The starting design is a nanobody, a single antibody domain with the binding loops CDR1, CDR2 and CDR3, and its target is an SCP2 domain-containing protein. The nanobody has no well-defined placement on the target, so none of its residues can be assigned a dependable contact. Every structure and every effect on binding described here comes from computation, with nothing measured in the laboratory.

Target sequence: MLEILLTMQQRLDASPHLLRLGKLFCETVLIEVEDRSFYLQFRDGHLVSITPGPSAKTPWRFALRTDKAALAAFWEPVPKPGFHDIFGLVKIGRGRIDGDILALVKNLRFFKEFMALGRPAAGGEKPA

Starting nanobody: EVQLVESGGGLVQAGGSLRLSCVASGIDYGLLLMAWYRQPPGNERDWVATIFVDTTQYADSVKGRFTVSRDNAKNTLYLQMNSLEPEDTATYYCWDVINEIWGQGTLVTVSS

The predicted pose of the binder on its target:
């Protein structure tokens, strides 16, 4: 889990489009996968800190809560319908988003694309 | 394709009530994450309320007066507006947040 998040951090830093999209995103997001939790601190579209939890004193703006199998399916190179989008996970009952929904809404495209960075590169495309 | 159609706007005296409807068709996620916005004459579009599953949030200016709800069987989002003030005069829009689709709006005019 942590290894994938570190890869996503590196890919975010290599994505000028995504950094522009998230330029105003300065929030802490909780990612909870069953009994495991991670606090992702964003500043100006960069993921500047990944802290394993649990931590009752760490504030967070919103949380994505899911299970290991659902997140693995979401991160497949070509996810099945329902697993291709974090809101798809919510619709099929495999994900939940808690907290300040307005903060998520204002940065929806950024956060959706950031979460997809955990997928392997699809064929032929050269990393920038 | 997602389409949103608002209705229920009109002229009402201050202190009155209106109920707005937003009927959705072709929606992929149902009414999972929806919002109401309003645009006062000559001004920018302002956030009014958001509903996500069973969680609601409201702008401070409408808290306690407006209530958002939905009927999933009818694919309809509602905005109940009570204790209306002249400052509530605006075109009201529903917004499918996930699909980024706006309705065409419904005009609410609150007279003194």
């Amino acid at each position: 889990m942590l290894e994938i998040l570190l890869t996503m951090q590196q890919r975010l830093d290599a994505s000028p489009h995504l950094l522009r999209l998230g330029k105003l995103f300065c929030e802490t997001v909780l990612i909870e996968v069953e009994d495991r939790s991670f606090y992702l601190q964003f500043r100006d579209g960069h993921l500047v800190s990944i802290t394993p939890g649990p931590s009752a004193k760490t504030p967070w703006r919103f949380a994505l809560r899911t299970d290991k199998a659902a997140l693995a399916a979401f991160w497949e190179p070509v996810p099945k319908p329902g697993f291709h989008d974090i809101f798809g996970l919510v619709k099929i009952g495999r994900g939940r988003i808690d907290g300040d929904i307005l903060a998520l809404v204002k940065n929806l495209r950024f956060f959706k694309e950031f979460m997809a960075l955990g997928r392997p590169a699809a064929g032929g495309e050269k990393p920038a | 394709e997602v389409q949103l159609v608002e209705s229920g706007g009109g002229l009402v005296q201050a202190g009155g009530s209106l109920r707005l409807s937003c009927v959705a068709s072709g929606i992929d996620y149902g009414l999972l994450l929806m919002a109401w916005y309003r645009q006062p004459p000559g001004n920018e579009r302002d956030w009014v309320a958001t509903i996500f599953v069973d969680t609601t949030q409201y702008a401070d200016s409408v808290k306690g007066r407006f209530t958002v709800s939905r009927d999933n069987a009818k694919n309809t989002l509602y905005l109940q507006m009570n204790s209306l003030e002249p400052e509530d005069t605006a075109t009201y829009y529903c917004w499918d947040v996930i699909n980024e689709i706006w309705g065409q709006g419904t005009l609410v005019t609150v007279s003194s």

Residues are numbered sequentially along each chain, without an antibody numbering scheme. Mutations are always in the nanobody, and each design is made from and compared with the current lead, the best design up to that point.

## L32Y

L32 in CDR1 has no established partner on the target. What happens when L32Y replaces its aliphatic side chain with a larger aromatic one?

The mutation is predicted to weaken binding. Placement on the target is still uncertain, so no contact accounts for the loss, and the starting design remains the current lead.

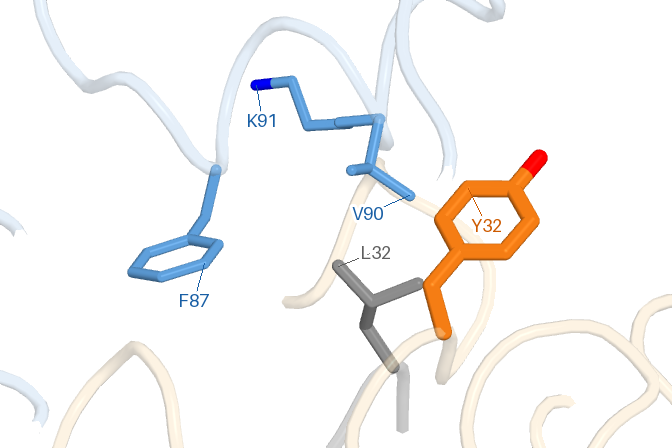
L32Y beside target F87, V90 and K91, with the old side chain in gray, the new one in orange and target residues in blue. Dashes in these pictures mark polar contacts in a single prediction; only those that persist from model to model count as bonds in the text.

## N99K

N99 is a small polar residue in CDR3, with no known contact. How does the longer, positively charged side chain of N99K fare?

Predicted affinity is lower. The nanobody still lacks a settled position, leaving no way to tell what the charge faces, and the mutation is dropped.

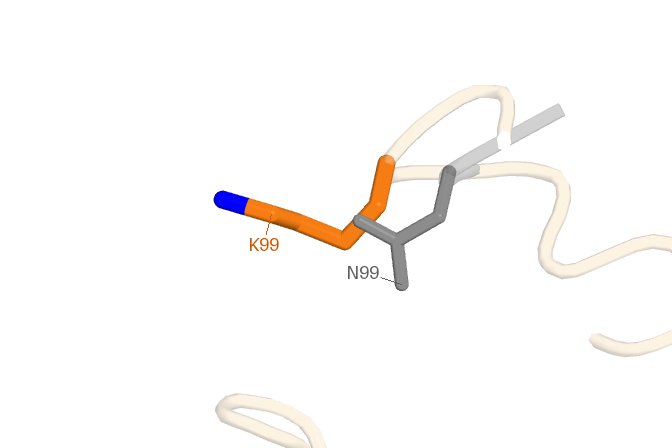
Close-up of N99K, with no target residue near enough to be drawn.

## Y29E

Y29E exchanges an aromatic CDR1 residue, whose partners are undefined, for a flexible acid. How does binding respond?

Binding is predicted to weaken, and Y29 stays. Losing the ring could remove useful packing surface, but without a reliable complex this is conjecture.

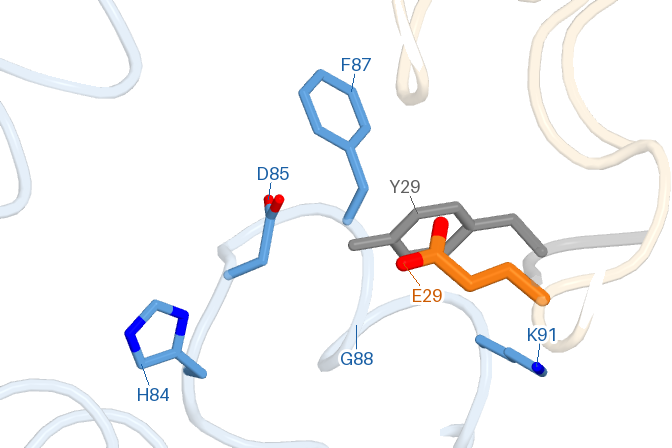
Y29E near target H84, D85, F87, G88 and K91.

## G30Y

G30 in CDR1 has no side chain and no assigned contact. What follows when G30Y adds a bulky ring?

The design has lower predicted affinity and is set aside. Its placement is unresolved too. Glycine permits backbone shapes that tyrosine disfavors, so the cost may lie within the loop itself.

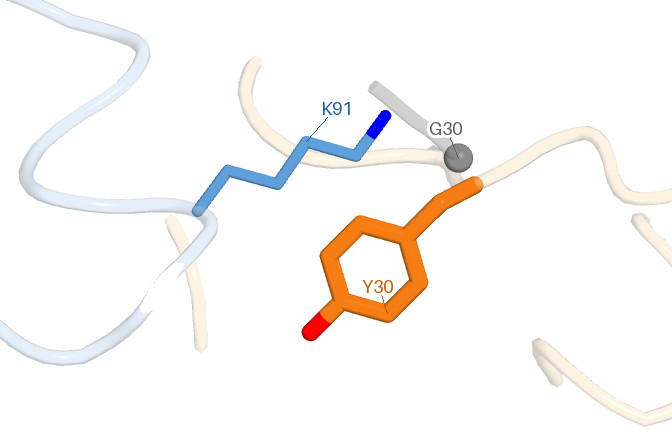
G30Y shown with target K91.

## Y29Q, F52D and I98T

These mutations put polar side chains in place of aromatic or aliphatic ones: Y29Q in CDR1, F52D in CDR2 and I98T in CDR3. None of the old residues has a dependable contact. What is the combined effect?

Together they are predicted to weaken binding, and none is kept. No clear binding mode emerges. Less nonpolar surface to bury is a plausible cause, though the loss cannot be assigned to any one mutation.

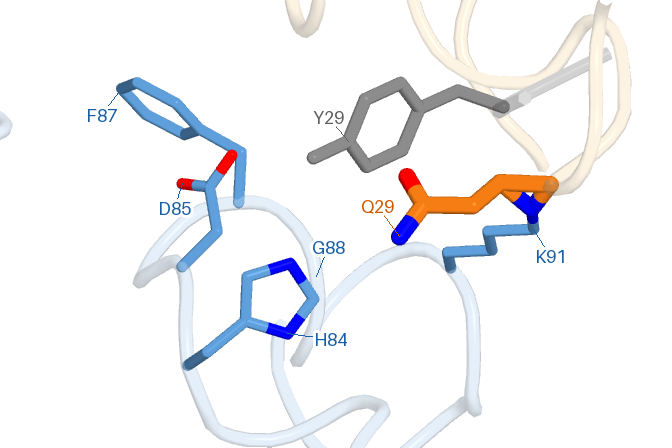
Y29Q with target H84, D85, F87, G88 and K91.

## V97T, I98F and E100I

In CDR3, where contacts are likewise undefined, V97T adds a hydroxyl, I98F adds a ring and E100I trades an acid for a hydrophobic branch. Where does this leave the design?

Its predicted affinity falls below that of the current lead, which is retained. The complex is too uncertain to explain why, or to separate the three effects.

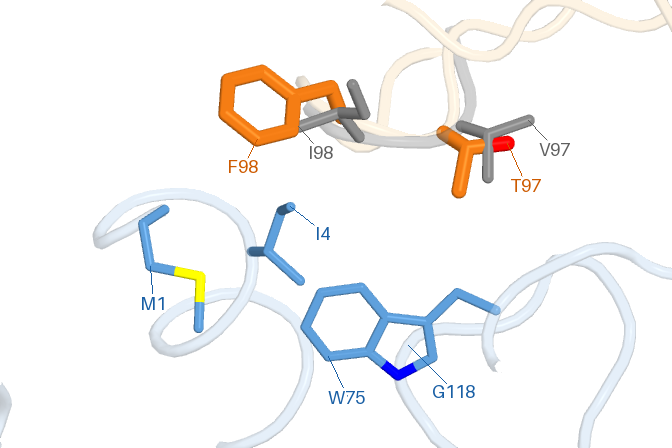
I98F and V97T with target M1, I4, W75 and G118, the old binder laid onto the new pose.

## Y29D

Y29D places a short acid at CDR1 position 29, where the tyrosine still has no firm partner. Does aspartate behave differently from glutamate?

It too is predicted to weaken binding, and it is discarded. The placement remains ambiguous, but the agreement between the two acids suggests that either losing the ring or adding negative charge is unfavorable in this background.

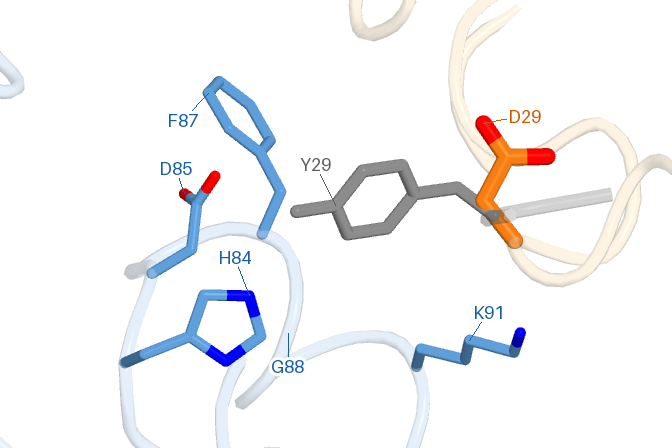
Y29D alongside target H84, D85, F87, G88 and K91.

## F52A

F52A trims a CDR2 phenylalanine with no established contact down to a methyl group. Does the ring matter?

Predicted affinity drops without it, so F52 is kept. This single mutation suggests that the large hydrophobic side chain contributes something, although neither design is placed well enough to show what.

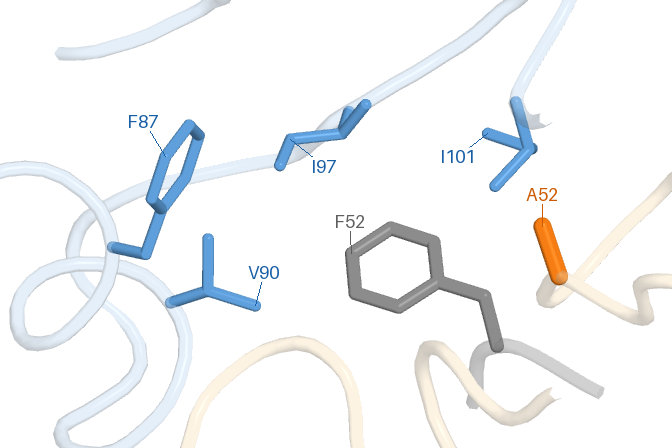
F52A with target F87, V90, I97 and I101.

## V53E

Next door in CDR2, V53 also lacks a defined partner. What does V53E do by turning a small hydrophobic residue into a charged one?

Predicted binding is essentially unchanged, and the current lead stays. The nanobody is still not clearly positioned, so this apparent tolerance says little about whether residue 53 faces solvent.

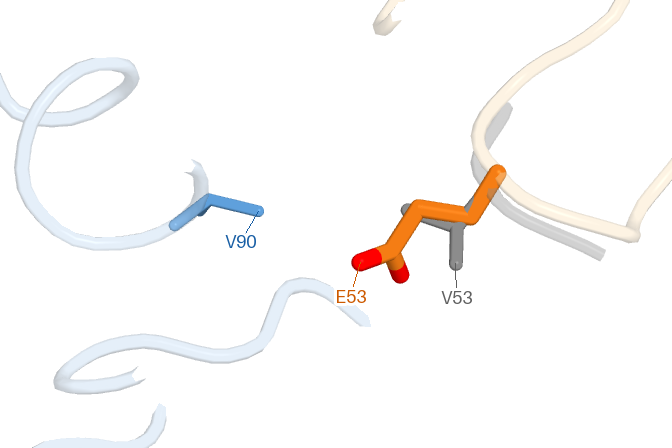
V53E next to target V90.

## L32E

L32E puts a negative charge in place of the CDR1 leucine, which has no assigned contact. How does an acid compare with leucine here?

The acid is predicted to weaken binding and is not carried forward. With no trustworthy contacts to explain it, all that can be said is that this background favors leucine over both glutamate and tyrosine.

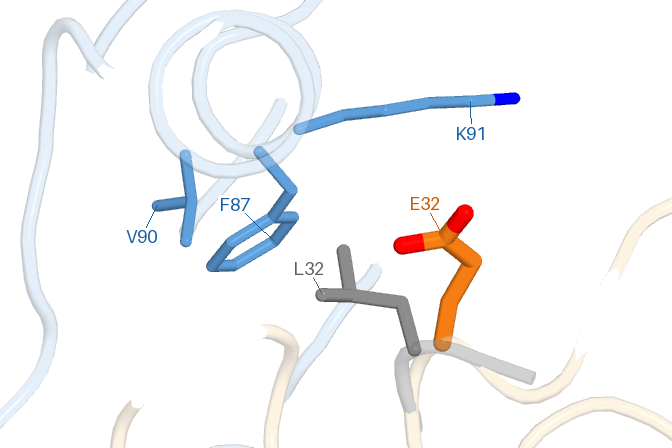
L32E near target F87, V90 and K91.

## Y29L, G30K and L33H

Three CDR1 residues with undefined contacts change together. Y29L removes a ring, G30K adds a positive charge and L33H introduces a polar ring. How does the remodelled loop fare?

Its predicted affinity is lower, so the original loop remains. The design finds no definite site on the target, and any of the three mutations could be responsible.

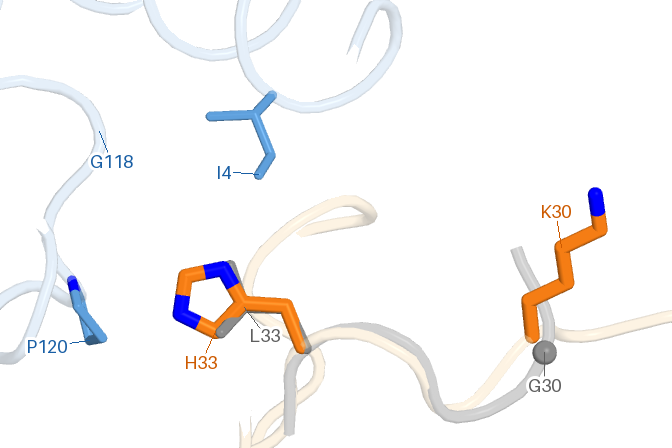
L33H and G30K with target I4, G118 and P120, the old binder laid onto the new pose.

## D28S, Y29H and I98H

D28S removes a charge from CDR1, while Y29H and I98H put histidines in CDR1 and CDR3. The old residues have no reliable partners. What does this combination do?

It is predicted to weaken binding and is dropped, again with no settled complex. Every design that replaces Y29 has lost ground so far, but only the two acids test that position alone.

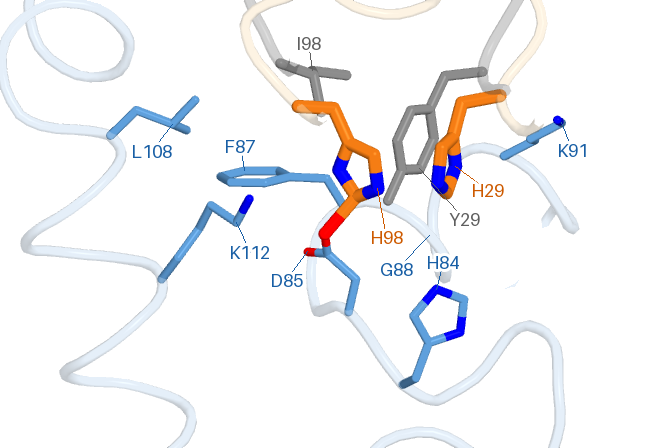
Y29H and I98H with target H84, D85, F87, G88, K91, L108 and K112.

## Q57Y

Q57 is a flexible polar residue in CDR2 with no established contact. What happens when Q57Y puts an aromatic ring there?

The mutation is predicted to strengthen binding greatly, and this design becomes the current lead. The nanobody now has a defined position, with Y57 resting against target I101 and L102. A broad, rigid ring can cover these hydrophobic helix residues better than glutamine can, which probably supplies the anchor that was missing.

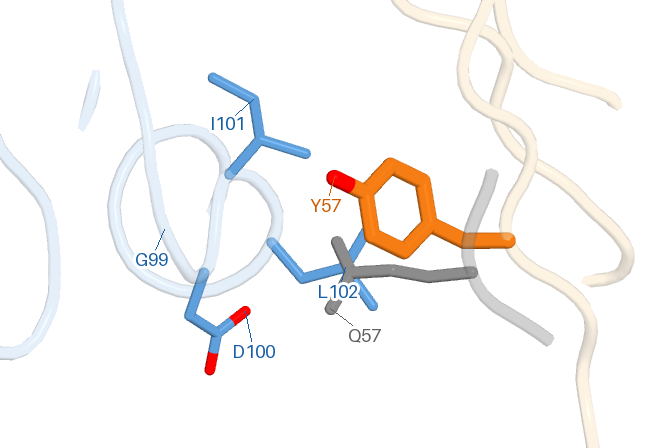
Q57Y with target G99, D100, I101 and L102.

## E100D

In the current lead, E100 in CDR3 forms a salt bridge with target R109. E100D keeps the charge but shortens the side chain by one carbon. What difference does that make?

Predicted affinity is higher, and D100 joins Y57 in the current lead. The salt bridge survives while the nanobody shifts on the target. Its L32 now meets target K91, its W47 meets target V105, and its L33 moves from target V105 to L108. Nanobody Y29 gives up a hydrogen bond to target D85 and contact with target F87.

The shorter acid may hold the bridge in a position that suits the rest of the interface better. A conservative mutation can rearrange contacts well beyond its own site.

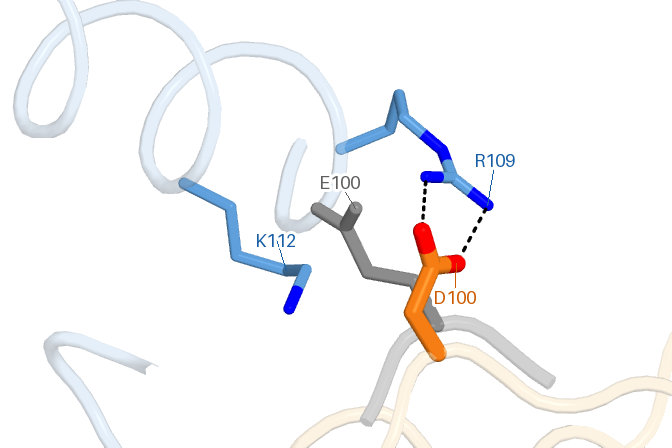
E100D with target R109 and K112, the old binder laid onto the new pose.

## F52T, Y57R and N99G

In CDR2, F52 lies against target V90, I97 and I101, and Y57 against target I101 and V105. In CDR3, N99 only grazes target H84. What comes of combining the smaller F52T, the charged Y57R and the flexible N99G?

Predicted affinity is far lower, and the current lead is unchanged. The nanobody loses its defined placement. Removing both rings from the hydrophobic patch is the likeliest cause, consistent with the F52A and Q57Y results, though this design cannot apportion the loss among its mutations.

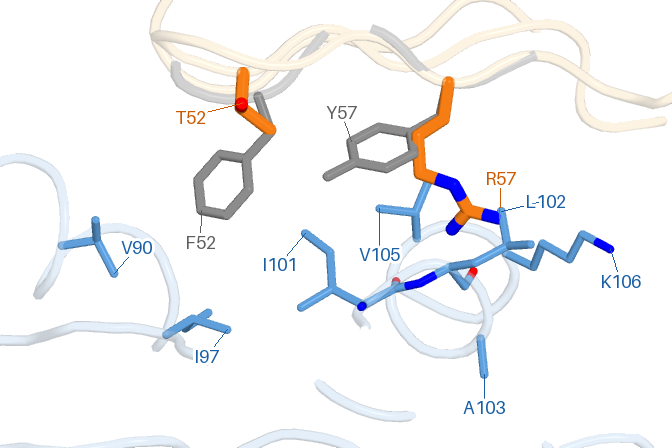
Y57R and F52T with target V90, I97, I101, L102, A103, V105 and K106, the variant laid onto the earlier design's pose.

## L32Y with Y57 and D100

L32 in CDR1 now touches target V90 and K91. What does L32Y, first tried in the starting design, do in this setting?

This time it is predicted to strengthen binding, and Y32 enters the current lead. The tyrosine contacts target K91 but no longer V90. Elsewhere, framework residues Y37 and W102 meet target R109, and nanobody D100 meets target K112. Contacts are lost between nanobody L33 and target L108, and between nanobody V97 and target K112.

A ring can lie along the hydrocarbon stretch of a lysine, and the added framework contacts may also help. The reversal suggests that Y32 is useful only once other residues hold the nanobody in place.

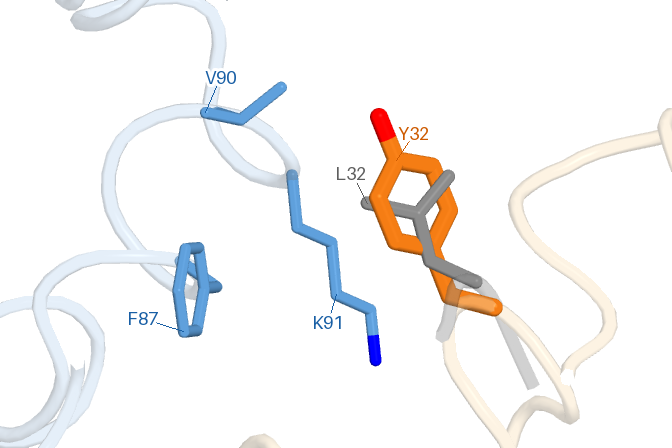
L32Y with target F87, V90 and K91.

## W95V

W95, at the base of CDR3, sits against target L108, R109 and K112. W95V keeps the position hydrophobic but makes it much smaller. How does binding respond?

The mutation is predicted to weaken binding sharply, so W95 stays. The complex no longer has a well-defined arrangement. Tryptophan's broad ring can span a leucine and the long side chains of arginine and lysine, whereas valine probably leaves a gap. Hydrophobic character alone appears insufficient here.

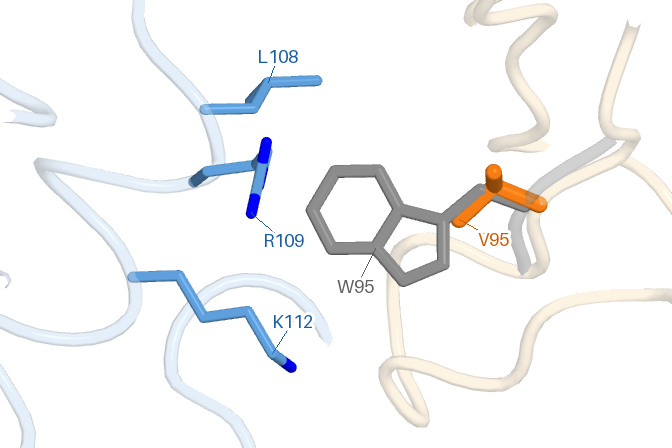
W95V with target L108, R109 and K112, the variant laid onto the earlier design's pose.

## D28K, T55G and N99K

D28 in CDR1 and T55 in CDR2 make no consistent contact with the target, and N99 in CDR3 just brushes target H84. D28K reverses a charge, T55G removes a side chain and N99K adds a positive charge. What is the net result?

Predicted affinity rises, and all three mutations pass into the current lead. K28 and G55 still have no lasting target contact, while K99 lies near target K91, a like-charge pairing that would normally repel. Nanobody F52 gains contacts with target F87, L104 and V105, and nanobody V97 loses touch with target F87.

The mutated residues' own contacts do not explain the gain. It may come indirectly from a better seating of F52, but no single mutation can be credited, and N99K alone lowered predicted affinity in the starting design.

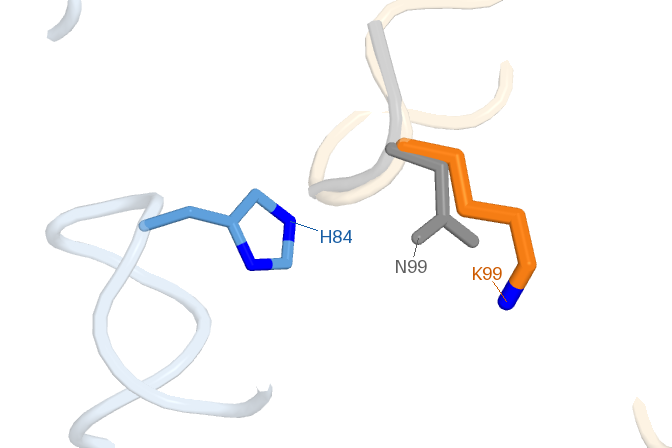
N99K shown with target H84.

## D54N

D54 in CDR2 rests against target I101. D54N removes its charge while keeping nearly the same shape. What effect does this have?

Binding is predicted to weaken, and D54 is retained. N54 makes only marginal contact with target I101, although nanobody V53 now reaches target V90 and nanobody V97 regains target F87. The aspartate may help shape the loop against I101, but the contacts do not show why its charge should matter.

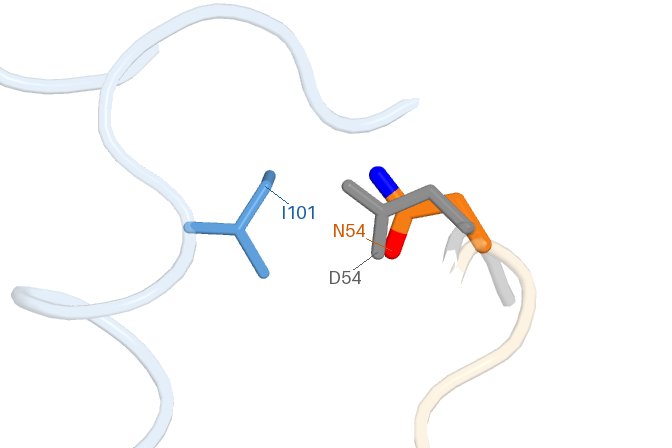
D54N beside target I101.

## What the target favors

The best design carries D28K, L32Y, T55G, Q57Y, N99K and E100D. It has a well-defined modelled interface and far higher predicted affinity than the start.

Final nanobody: EVQLVESGGGLVQAGGSLRLSCVASGIKYGLYLMAWYRQPPGNERDWVATIFVDGTYYADSVKGRFTVSRDNAKNTLYLQMNSLEPEDTATYYCWDVIKDIWGQGTLVTVSS

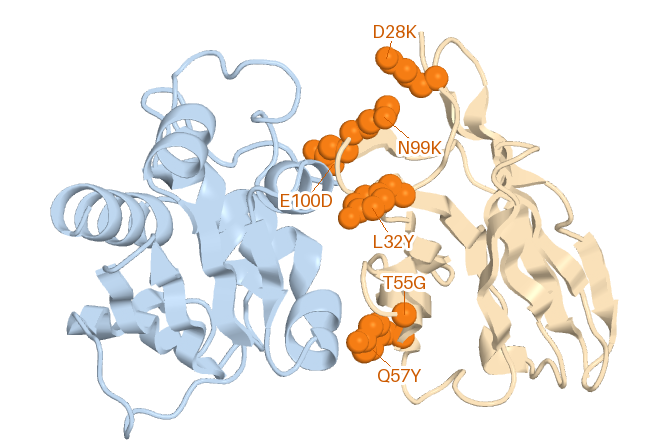
The whole final complex, with the target in pale blue, the binder in pale orange and side chains that differ from the start as orange spheres.

The predictions favor aromatic side chains over the target's largely helical hydrophobic patch. Nanobody Y57 covers target I101, L102 and V105, while nanobody F52 reaches target F87, I97, I101, L104 and V105. Framework W47 extends this cover across target L102, V105 and K106.

They also favor large rings against the target's long basic side chains. Nanobody W95 spans target L108, R109 and K112, with Y37 and W102 also meeting R109. Nanobody Y32 lies against target K91, but is preferred only in the anchored design.

Around these rings, the predictions favor aspartate over glutamate at nanobody position 100, which ends up against target K112, and over asparagine at position 54. The CDR3 backbone adds hydrogen bonds, from V97 to target K112 and from I98 to target H84, and the I98 side chain contacts target F87, G88 and K91.

The changes to avoid, on these predictions, are shrinking W95 or F52 and replacing the CDR2 rings with polar or charged residues. K28, G55 and K99 are supported only as a group, so they give no grounds for deliberately placing a positive charge beside target K91.